Side-chain swaps in a minibinder against a Paenibacillus FTP domain-containing protein

The surface that this binder covered on its target, an FTP domain-containing protein from Paenibacillus, was made mostly of loops. It combined an arginine-rich stretch, a largely nonpolar patch of tyrosine, alanine and methionines, and a strand histidine with polar loop residues nearby. The 91-residue binder met it with its first two helices and the loop between them. All structures and effects described here are computed predictions, unverified by experiment.

Target sequence: MLASKMCLSLLISLSVLTQTSEGPPDSKRTQSLVDKLRKESQNSLSVRWSEVTQTPELIEGNLTKPSRHSPEWITYEYFERIKLLYDLKNVKEDLRILSVVPDHNGTRLYLQRLLYGKPVCGEQLVVEIDSRGVLQRIEGALHAGLEMKRLRRPMYAAVTLEEAKRAALAYDSSLKGSAVLRMDSCYLPDRTGVPLVHKITFEKENRTVAVTVHSMTGQVIE

Starting binder: SDIKQIGKVFEEGKKHNTTDAEFALFFAQWREYGVKDPVLKKVLELLVKFFMSKDKEERKKIFKEILEELKKMKGFDEETYEKIKKFLEEK

Structure prediction before any mutation:
């Protein structure tokens, strides 16, 4: 019984590791960085790559040495070392800490990915630091190449949030009378040109429904 | 109306020194979002070609085609049409 369970568990673990390492590092620089990070983690580093974005979607391990610096400092310092993996240029401009949540065994940080000072839609990271100040986990994937896809220029709205709300209601009249939960702007990372959009979020019955409006053209994006 | 929204794109773009490549991108994105009106679809196609073109004679030809198609748009507005015409002439 012991030998059979141990063999199966080892085989499952090896299979999971090899499957997660199939990710698409596209350069010798990426591989060299991961090798360096693995050594620094005393071989505890595990990276799972996103098939969609080709960035990490999960990094785990004893990623840093113990530290008495603030959780924010530890986070930004580590991201400066790994920014190549996410195609980030300036970590403090590209990542905003939304919240820092202490828990029994450490600290969890929630980060928002930015582009030209505005959020990128749906691109948040969760960082976990233990009670010794060791960074243990980074969860979330980012889209690469956003500045290039934006032609290295910010986008400016020609359509206001109020105009976008009206466009949303004209597009889907069933939302008329629904409560508007949120109206905000973000760069949509999975569409051609990474447009700045207005997202109008409604509460309809027991669900939330979001309508996305292009901030320059006023067109609803399906 | 769609012609007024095209005018707003140019007006806001001018304020921010929007490049030809950026304008082409805006109109290509608009077309991507499922435009059903065939006149608007043609206008957007011509605008993308205009801003991507580097040949002065090609631009002049496309410019004339844009003006003819703008006149066919639903909600045609002479004032907005003239603003668009003037802007494109400066390019």
């Amino acid at each position: 019984m012991l030998a059979s369970k141990m063999c199966l568990s080892l085989l499952i673990s090896l299979s999971v590791l090899t499957q997660t390492s199939e990710g698409p590092p596209d350069s010798k620089r990426t591989q060299s960085l991961v090798d360096k990070l693995r050594k620094e983690s005393q071989n505890s580093l595990s990276v799972r790559w996103s098939e969609v974005t080709q960035t990490p979607e999960l990094i785990e391990g004893n990623l840093t040495k113990p530290s008495r610096h603030s959780p924010e400092w530890i986070t930004y310092e580590y991201f400066e070392r790994i920014k190549l993996l996410y195609d980030l240029k300036n970590v403090k401009e590209d990542l905003r800490i939304l919240s820092v949540v202490p828990d029994h065994n450490g600290t969890r940080l929630y980060l928002q990915r930015l582009l030209y000072g505005k959020p990128v839609c749906g691109e948040q990271l969760v960082v976990e630091i233990d009670s010794r100040g060791v960074l243990q986990r980074i969860e979330g994937a980012l889209h690469a190449g956003l500045e290039m896809k934006r032609l290295r220029r910010p986008m400016y709205a020609a359509v206001t949030l109020e105009e976008a709300k009206r466009a949303a209601l004209a597009y889907d009249s069933s939302l008329k009378g629904s409560a508007v939960l949120r109206m905000d702007s973000c760069y949509l990372p999975d569409r051609t040109g990474v447009p700045l959009v207005h997202k109008i979020t409604f509460e309809k019955e027991n669900r939330t429904v979001a309508v996305t409006v292009h901030s320059m053209t006023g067109q609803v994006i399906e | 109306s769609d012609i007024k929204q095209i005018g707003k794109v140019f007006e806001e773009g001018k304020k921010h020194n929007t490049t030809d490549a950026e304008f082409a991108l805006f109109f290509a994105q608009w077309r991507e979002y499922g435009v059903k009106d065939p006149v608007l679809k043609k206008v957007l196609e011509l605008l993308v070609k205009f801003f991507m073109s580097k040949d002065k004679e090609e631009r002049k030809k496309i410019f004339k085609e844009i003006l003819e198609e703008l006149k066919k748009m639903k909600g045609f507005d002479e004032e907005t049409y003239e603003k668009i015409k003037k802007f494109l002439e400066e390019k």

Each candidate was made from the current lead, the best design up to that point, and every swap was in the binder.

1. Computed against the starting design, Gln29→Phe was strongly negative for binding. The glutamine, on helix 2, had hydrogen-bonded to the backbone of target Thr192 and to target His214, against which it also rested. With phenylalanine, no reliable binding arrangement emerged. The ring could make neither bond and was probably too bulky for this polar site.

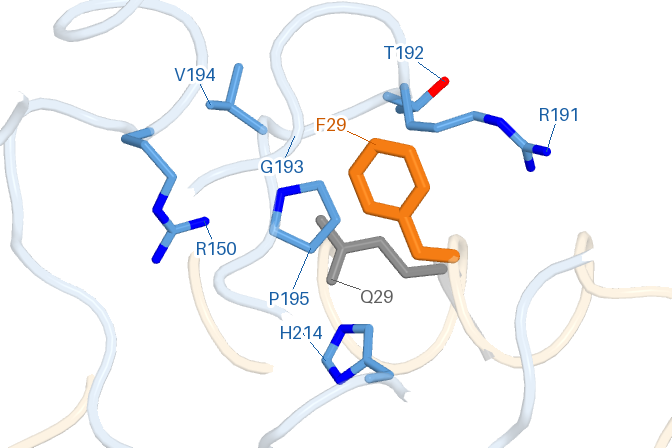
Gln29→Phe laid onto the earlier pose near target Thr192 and His214, with the old side chain gray, the new one orange and target residues blue. The close-ups each come from a single predicted structure, whose polar contacts are dashed; the text follows the consensus of the predictions, so the two can differ.

2. Introducing His16→Asn sharply lowered the predicted affinity. At the end of helix 1, the histidine had lain against target Tyr156 while its backbone hydrogen-bonded to target Arg153. The candidate could not be placed with confidence, perhaps because a small amide was a poor substitute for a ring beside the tyrosine.

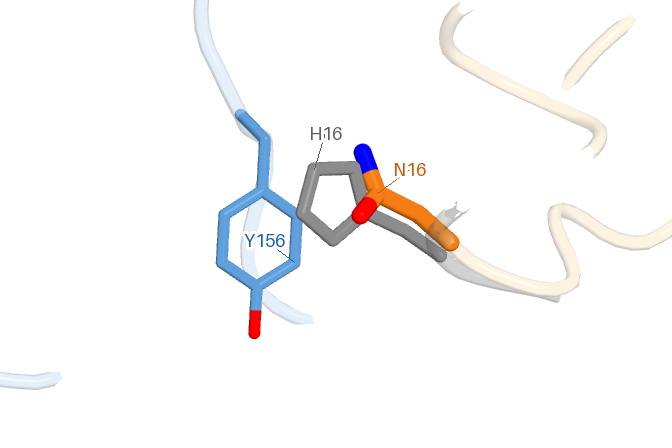
His16→Asn laid onto the earlier pose, beside target Tyr156.

3. His16→Trp + Tyr33→Glu was predicted to render the binder far less potent. Besides altering the contact with target Tyr156, the pair removed a helix 2 ring that had covered target His214, Gln219 and Ile221. No convincing complex resulted. Crowding at position 16 or lost packing at 33 could each have been responsible.

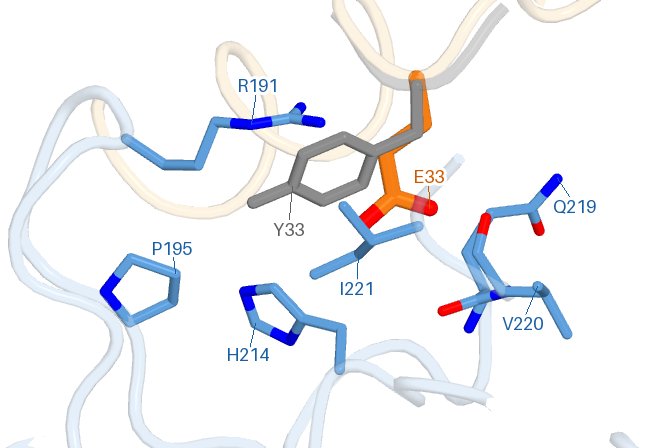
Tyr33→Glu superimposed on the earlier pose, with target His214, Gln219 and Ile221.

4. Thr18→Tyr + Thr19→Ser, applied to the connecting loop, yielded a looser binder in the model. Tyr18 lay against target Arg153, which Thr18 had only grazed, but Ser19 gave up its predecessor's contact there. The binder shifted: its Phe26 left target Met155 and met His214 and Thr217, and its Glu32 reached target Thr192. Hydrogen bonds from binder Gln5 to target Met216 and from binder Asn17 to target Arg153 disappeared, losses that apparently outweighed the new packing.

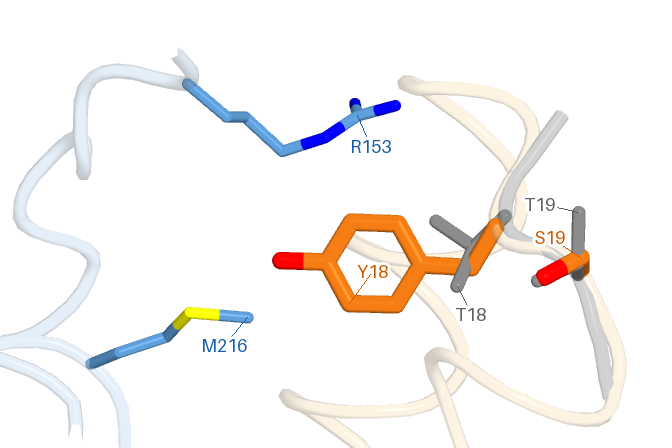
Thr18→Tyr + Thr19→Ser near target Arg153 and Met216, with the old binder laid onto the new pose.

5. Compared with the current lead, Trp30→Gln was computed to be strongly negative for binding. The tryptophan, on helix 2, had spread across target Thr217 and Gln219, and without it the binder's placement became uncertain. A slim, flexible amide presumably could not replace the broad face of the indole.

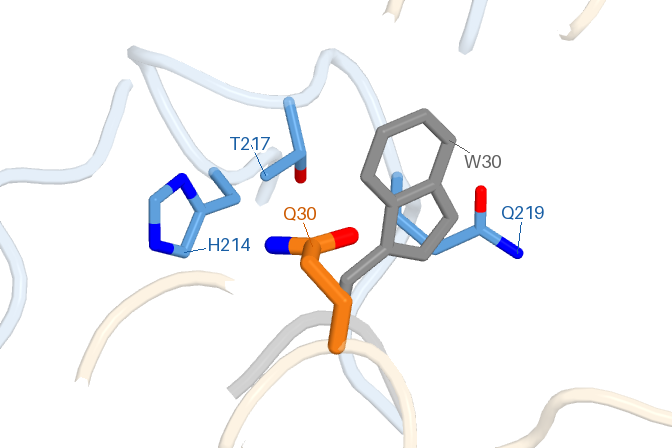
Trp30→Gln laid onto the earlier pose, with target His214, Thr217 and Gln219.

6. Introducing Tyr33→Asp greatly reduced the expected affinity. No dependable complex was found once the ring covering target His214, Gln219 and Ile221 was gone. Aspartate was probably too short to span these residues, and its charge costly to bury beside isoleucine. Here a swap at position 33 did harm on its own.

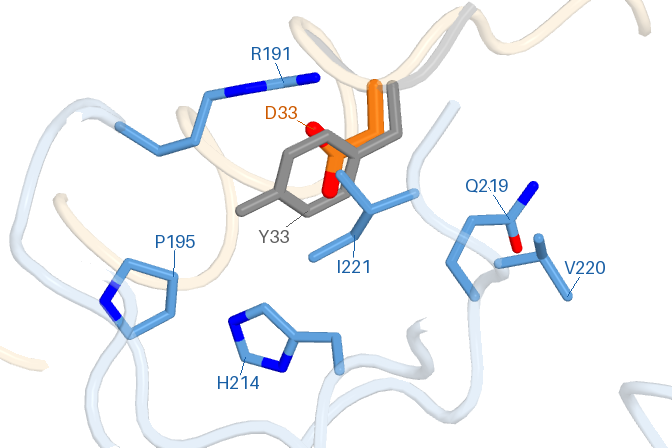
Tyr33→Asp superimposed on the earlier pose, near target His214, Gln219 and Ile221.

7. Glu12→Val rendered the binder far more potent in the prediction. The glutamate, on helix 1, had touched target Ala158; valine kept that contact and added target Tyr156. A compact hydrocarbon likely suited this nonpolar patch better than a carboxylate, which must shed water to pack closely. This candidate became the current lead, and Val12 was carried forward.

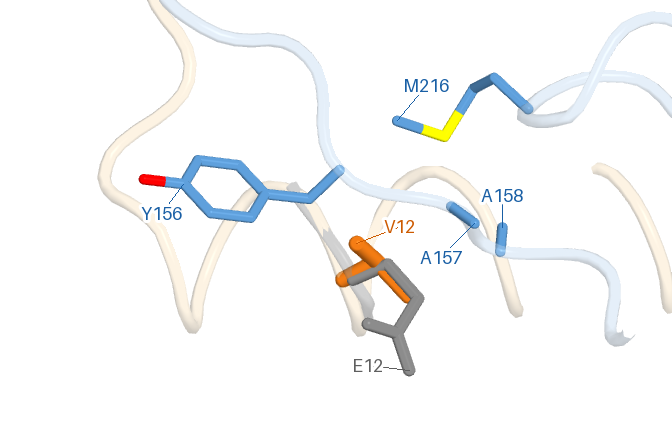
Glu12→Val beside target Tyr156 and Ala158, with the old binder laid onto the new pose.

8. Trp30→Tyr, applied to the new lead, yielded a looser predicted binder. Tyrosine still met target Thr217 and Gln219 and added a backbone hydrogen bond to the latter. On helix 1, however, binder Lys8 lost the packing and hydrogen bond it had made with target Ala158 in the current lead. The smaller ring may have seated the helices less well, and tryptophan stayed.

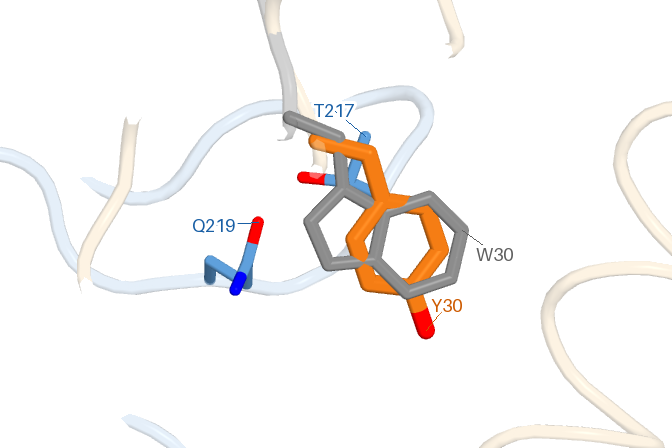
Trp30→Tyr with target Thr217 and Gln219.

9. Computed against the current lead, Glu22→Ile + Trp30→His was heavily negative for binding. Glu22, on helix 2, had formed salt bridges with target Arg150 and Arg153, which isoleucine could not do, and histidine offered target Thr217 and Gln219 a smaller ring. The candidate found no trustworthy placement, and the swaps' separate costs remained unknown.

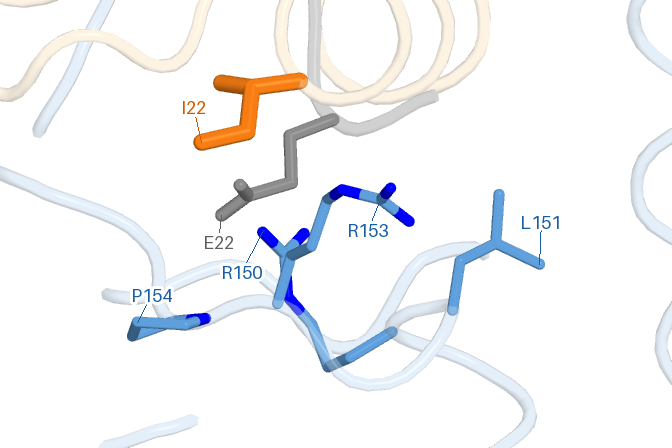
Glu22→Ile near target Arg150, Leu151 and Arg153.

10. Introducing His16→Met lowered the modelled affinity steeply. Methionine preserved both the packing against target Tyr156 and the backbone bond to target Arg153. Elsewhere, binder Val12 lost touch with that tyrosine, and binder Glu22 lost its salt bridge to target Arg150. A flexible chain may have supported the surrounding contacts less well than the rigid imidazole.

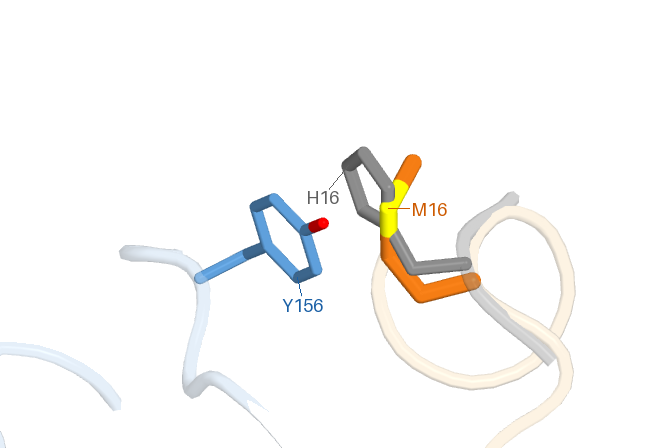
His16→Met beside target Tyr156.

11. Ala28→Val + Glu32→Leu was predicted to make the binder more potent. Both positions lay on helix 2. Position 28 had no persistent target contact before or after, and position 32 merely exchanged a glancing touch on target Ser9 for one on target Thr192. Binder Thr19 lost its packing with target Arg153, and binder Glu22 its bridge to target Arg150. The contacts did not explain the gain, and neither swap could be credited alone. Both passed into the current lead.

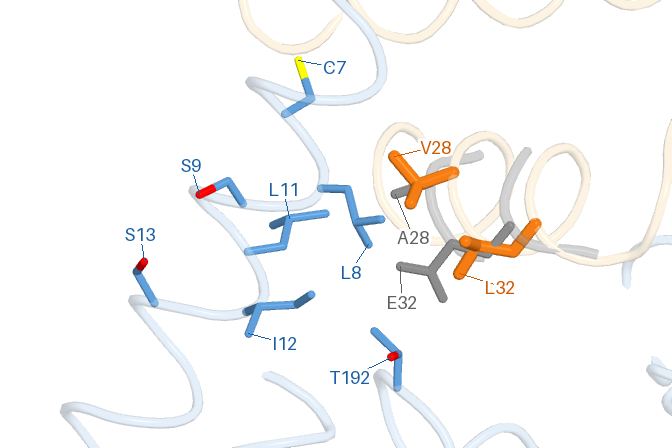
Ala28→Val + Glu32→Leu with target residues including Leu8, Ser9, Ile12 and Thr192.

12. His16→Glu + Val48→Ile, applied to this lead, yielded a much looser binder in the model. Val48, on helix 3, had made no lasting target contact, whereas His16 had rested on target Tyr156. No reliable complex emerged. Earlier swaps at position 16 made glutamate the likelier cause, although an effect of Ile48 on the fold could not be excluded.

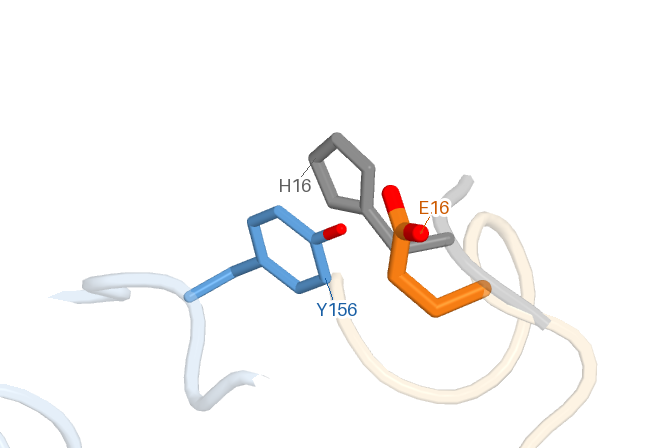
His16→Glu next to target Tyr156.

13. Set against the current lead, Gln5→Thr + Glu45→Met was computed as strongly negative for binding. On helix 1, threonine kept the contact with target Thr217 but lost glutamine's hydrogen bond to the backbone of target Met216, probably for lack of reach. Binder Phe26 gained packing with target His214 and Thr217, while binder Gln29 stopped resting on that histidine. Position 45, on helix 3, had no steady target contact in either form, so the lost bond was a plausible but unproven cause.

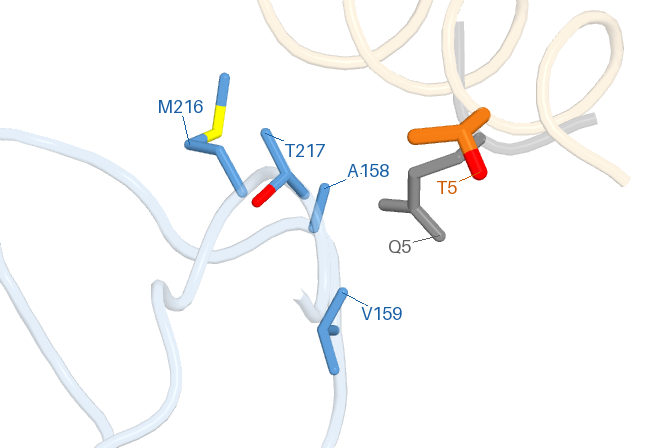
Gln5→Thr near target Met216 and Thr217.

14. Introducing Phe26→Arg + Tyr33→Gln cut the predicted affinity severely. On helix 2, Phe26 had nestled against target Met155 and Met216, and Tyr33 against target His214 and Ile221. The candidate could not be positioned reliably. Placing a charge between methionines and removing the tyrosine ring may both have contributed.

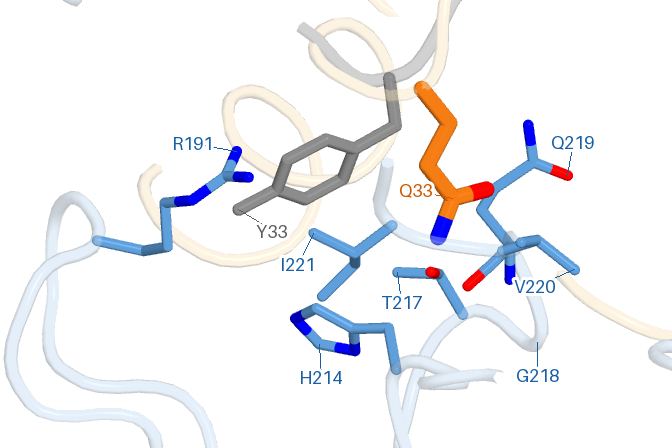
Tyr33→Gln laid onto the earlier pose, with target His214, Gln219 and Ile221.

15. His16→Ile was predicted to leave the binder far less potent. With the ring beside target Tyr156 replaced by a branched hydrocarbon, the complex became uncertain. As with methionine, nonpolar character was apparently not enough, which suggested that histidine's size and flat shape mattered.

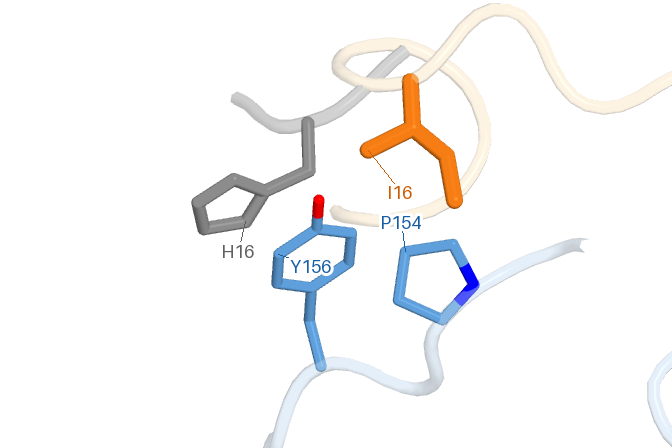
His16→Ile with target Pro154 and Tyr156.

16. Val28→Ile yielded a binder computed to be about equivalent to the current lead. Neither side chain held a steady contact with the target, so the extra carbon on helix 2 probably had little to gain or disturb. Valine was retained.

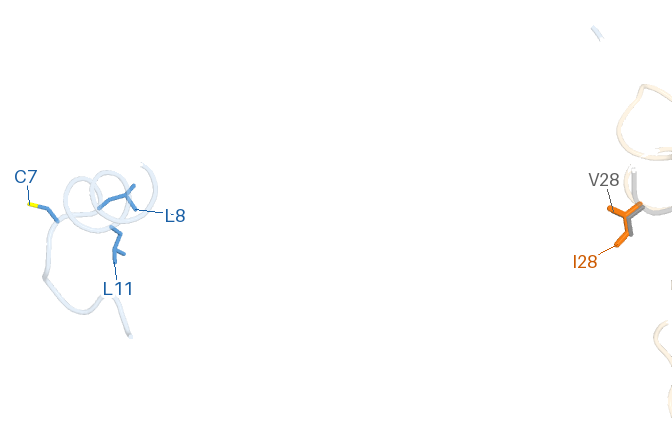
Val28→Ile with target Cys7, Leu8 and Leu11.

The best design overall was candidate 11, carrying Glu12→Val + Ala28→Val + Glu32→Leu. It was predicted to bind far better than the start, and its interface was modelled with confidence.

Final binder: SDIKQIGKVFEVGKKHNTTDAEFALFFVQWRLYGVKDPVLKKVLELLVKFFMSKDKEERKKIFKEILEELKKMKGFDEETYEKIKKFLEEK

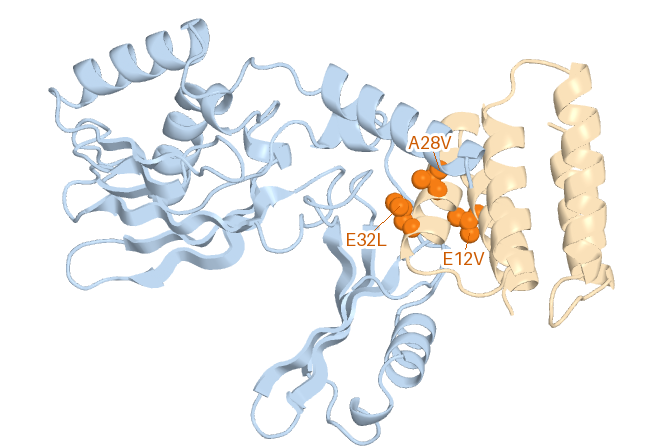
The whole final complex, with the target pale blue, the binder pale orange and the side chains from Glu12→Val + Ala28→Val + Glu32→Leu as orange spheres.

On helix 1, the predictions favored a compact nonpolar residue, valine, at position 12 against target Tyr156 and Ala158, and histidine at 16 beside the same tyrosine. On helix 2, they favored a hydrogen-bonding glutamine at 29 for target Thr192 and His214, a broad tryptophan at 30 over target Thr217 and Gln219, and tyrosine at 33 against target His214 and Ile221.

Support for other positions came from paired swaps and was less direct. It pointed to binder Gln5 reaching the backbone of target Met216, an acidic binder Glu22 facing target Arg153, and a nonpolar binder Phe26 against the target methionines. Binder Val28 and Leu32 were favored together despite scant contact, and position 28 also accepted isoleucine.

The predictions argued against replacing binder His16, shrinking the ring at 30, putting an acid at 12 or 33, or trading the amide at 29 for a nonpolar ring. They favored a binder that met the target's nonpolar patch with nonpolar side chains while keeping the surrounding rings and hydrogen bonds in place.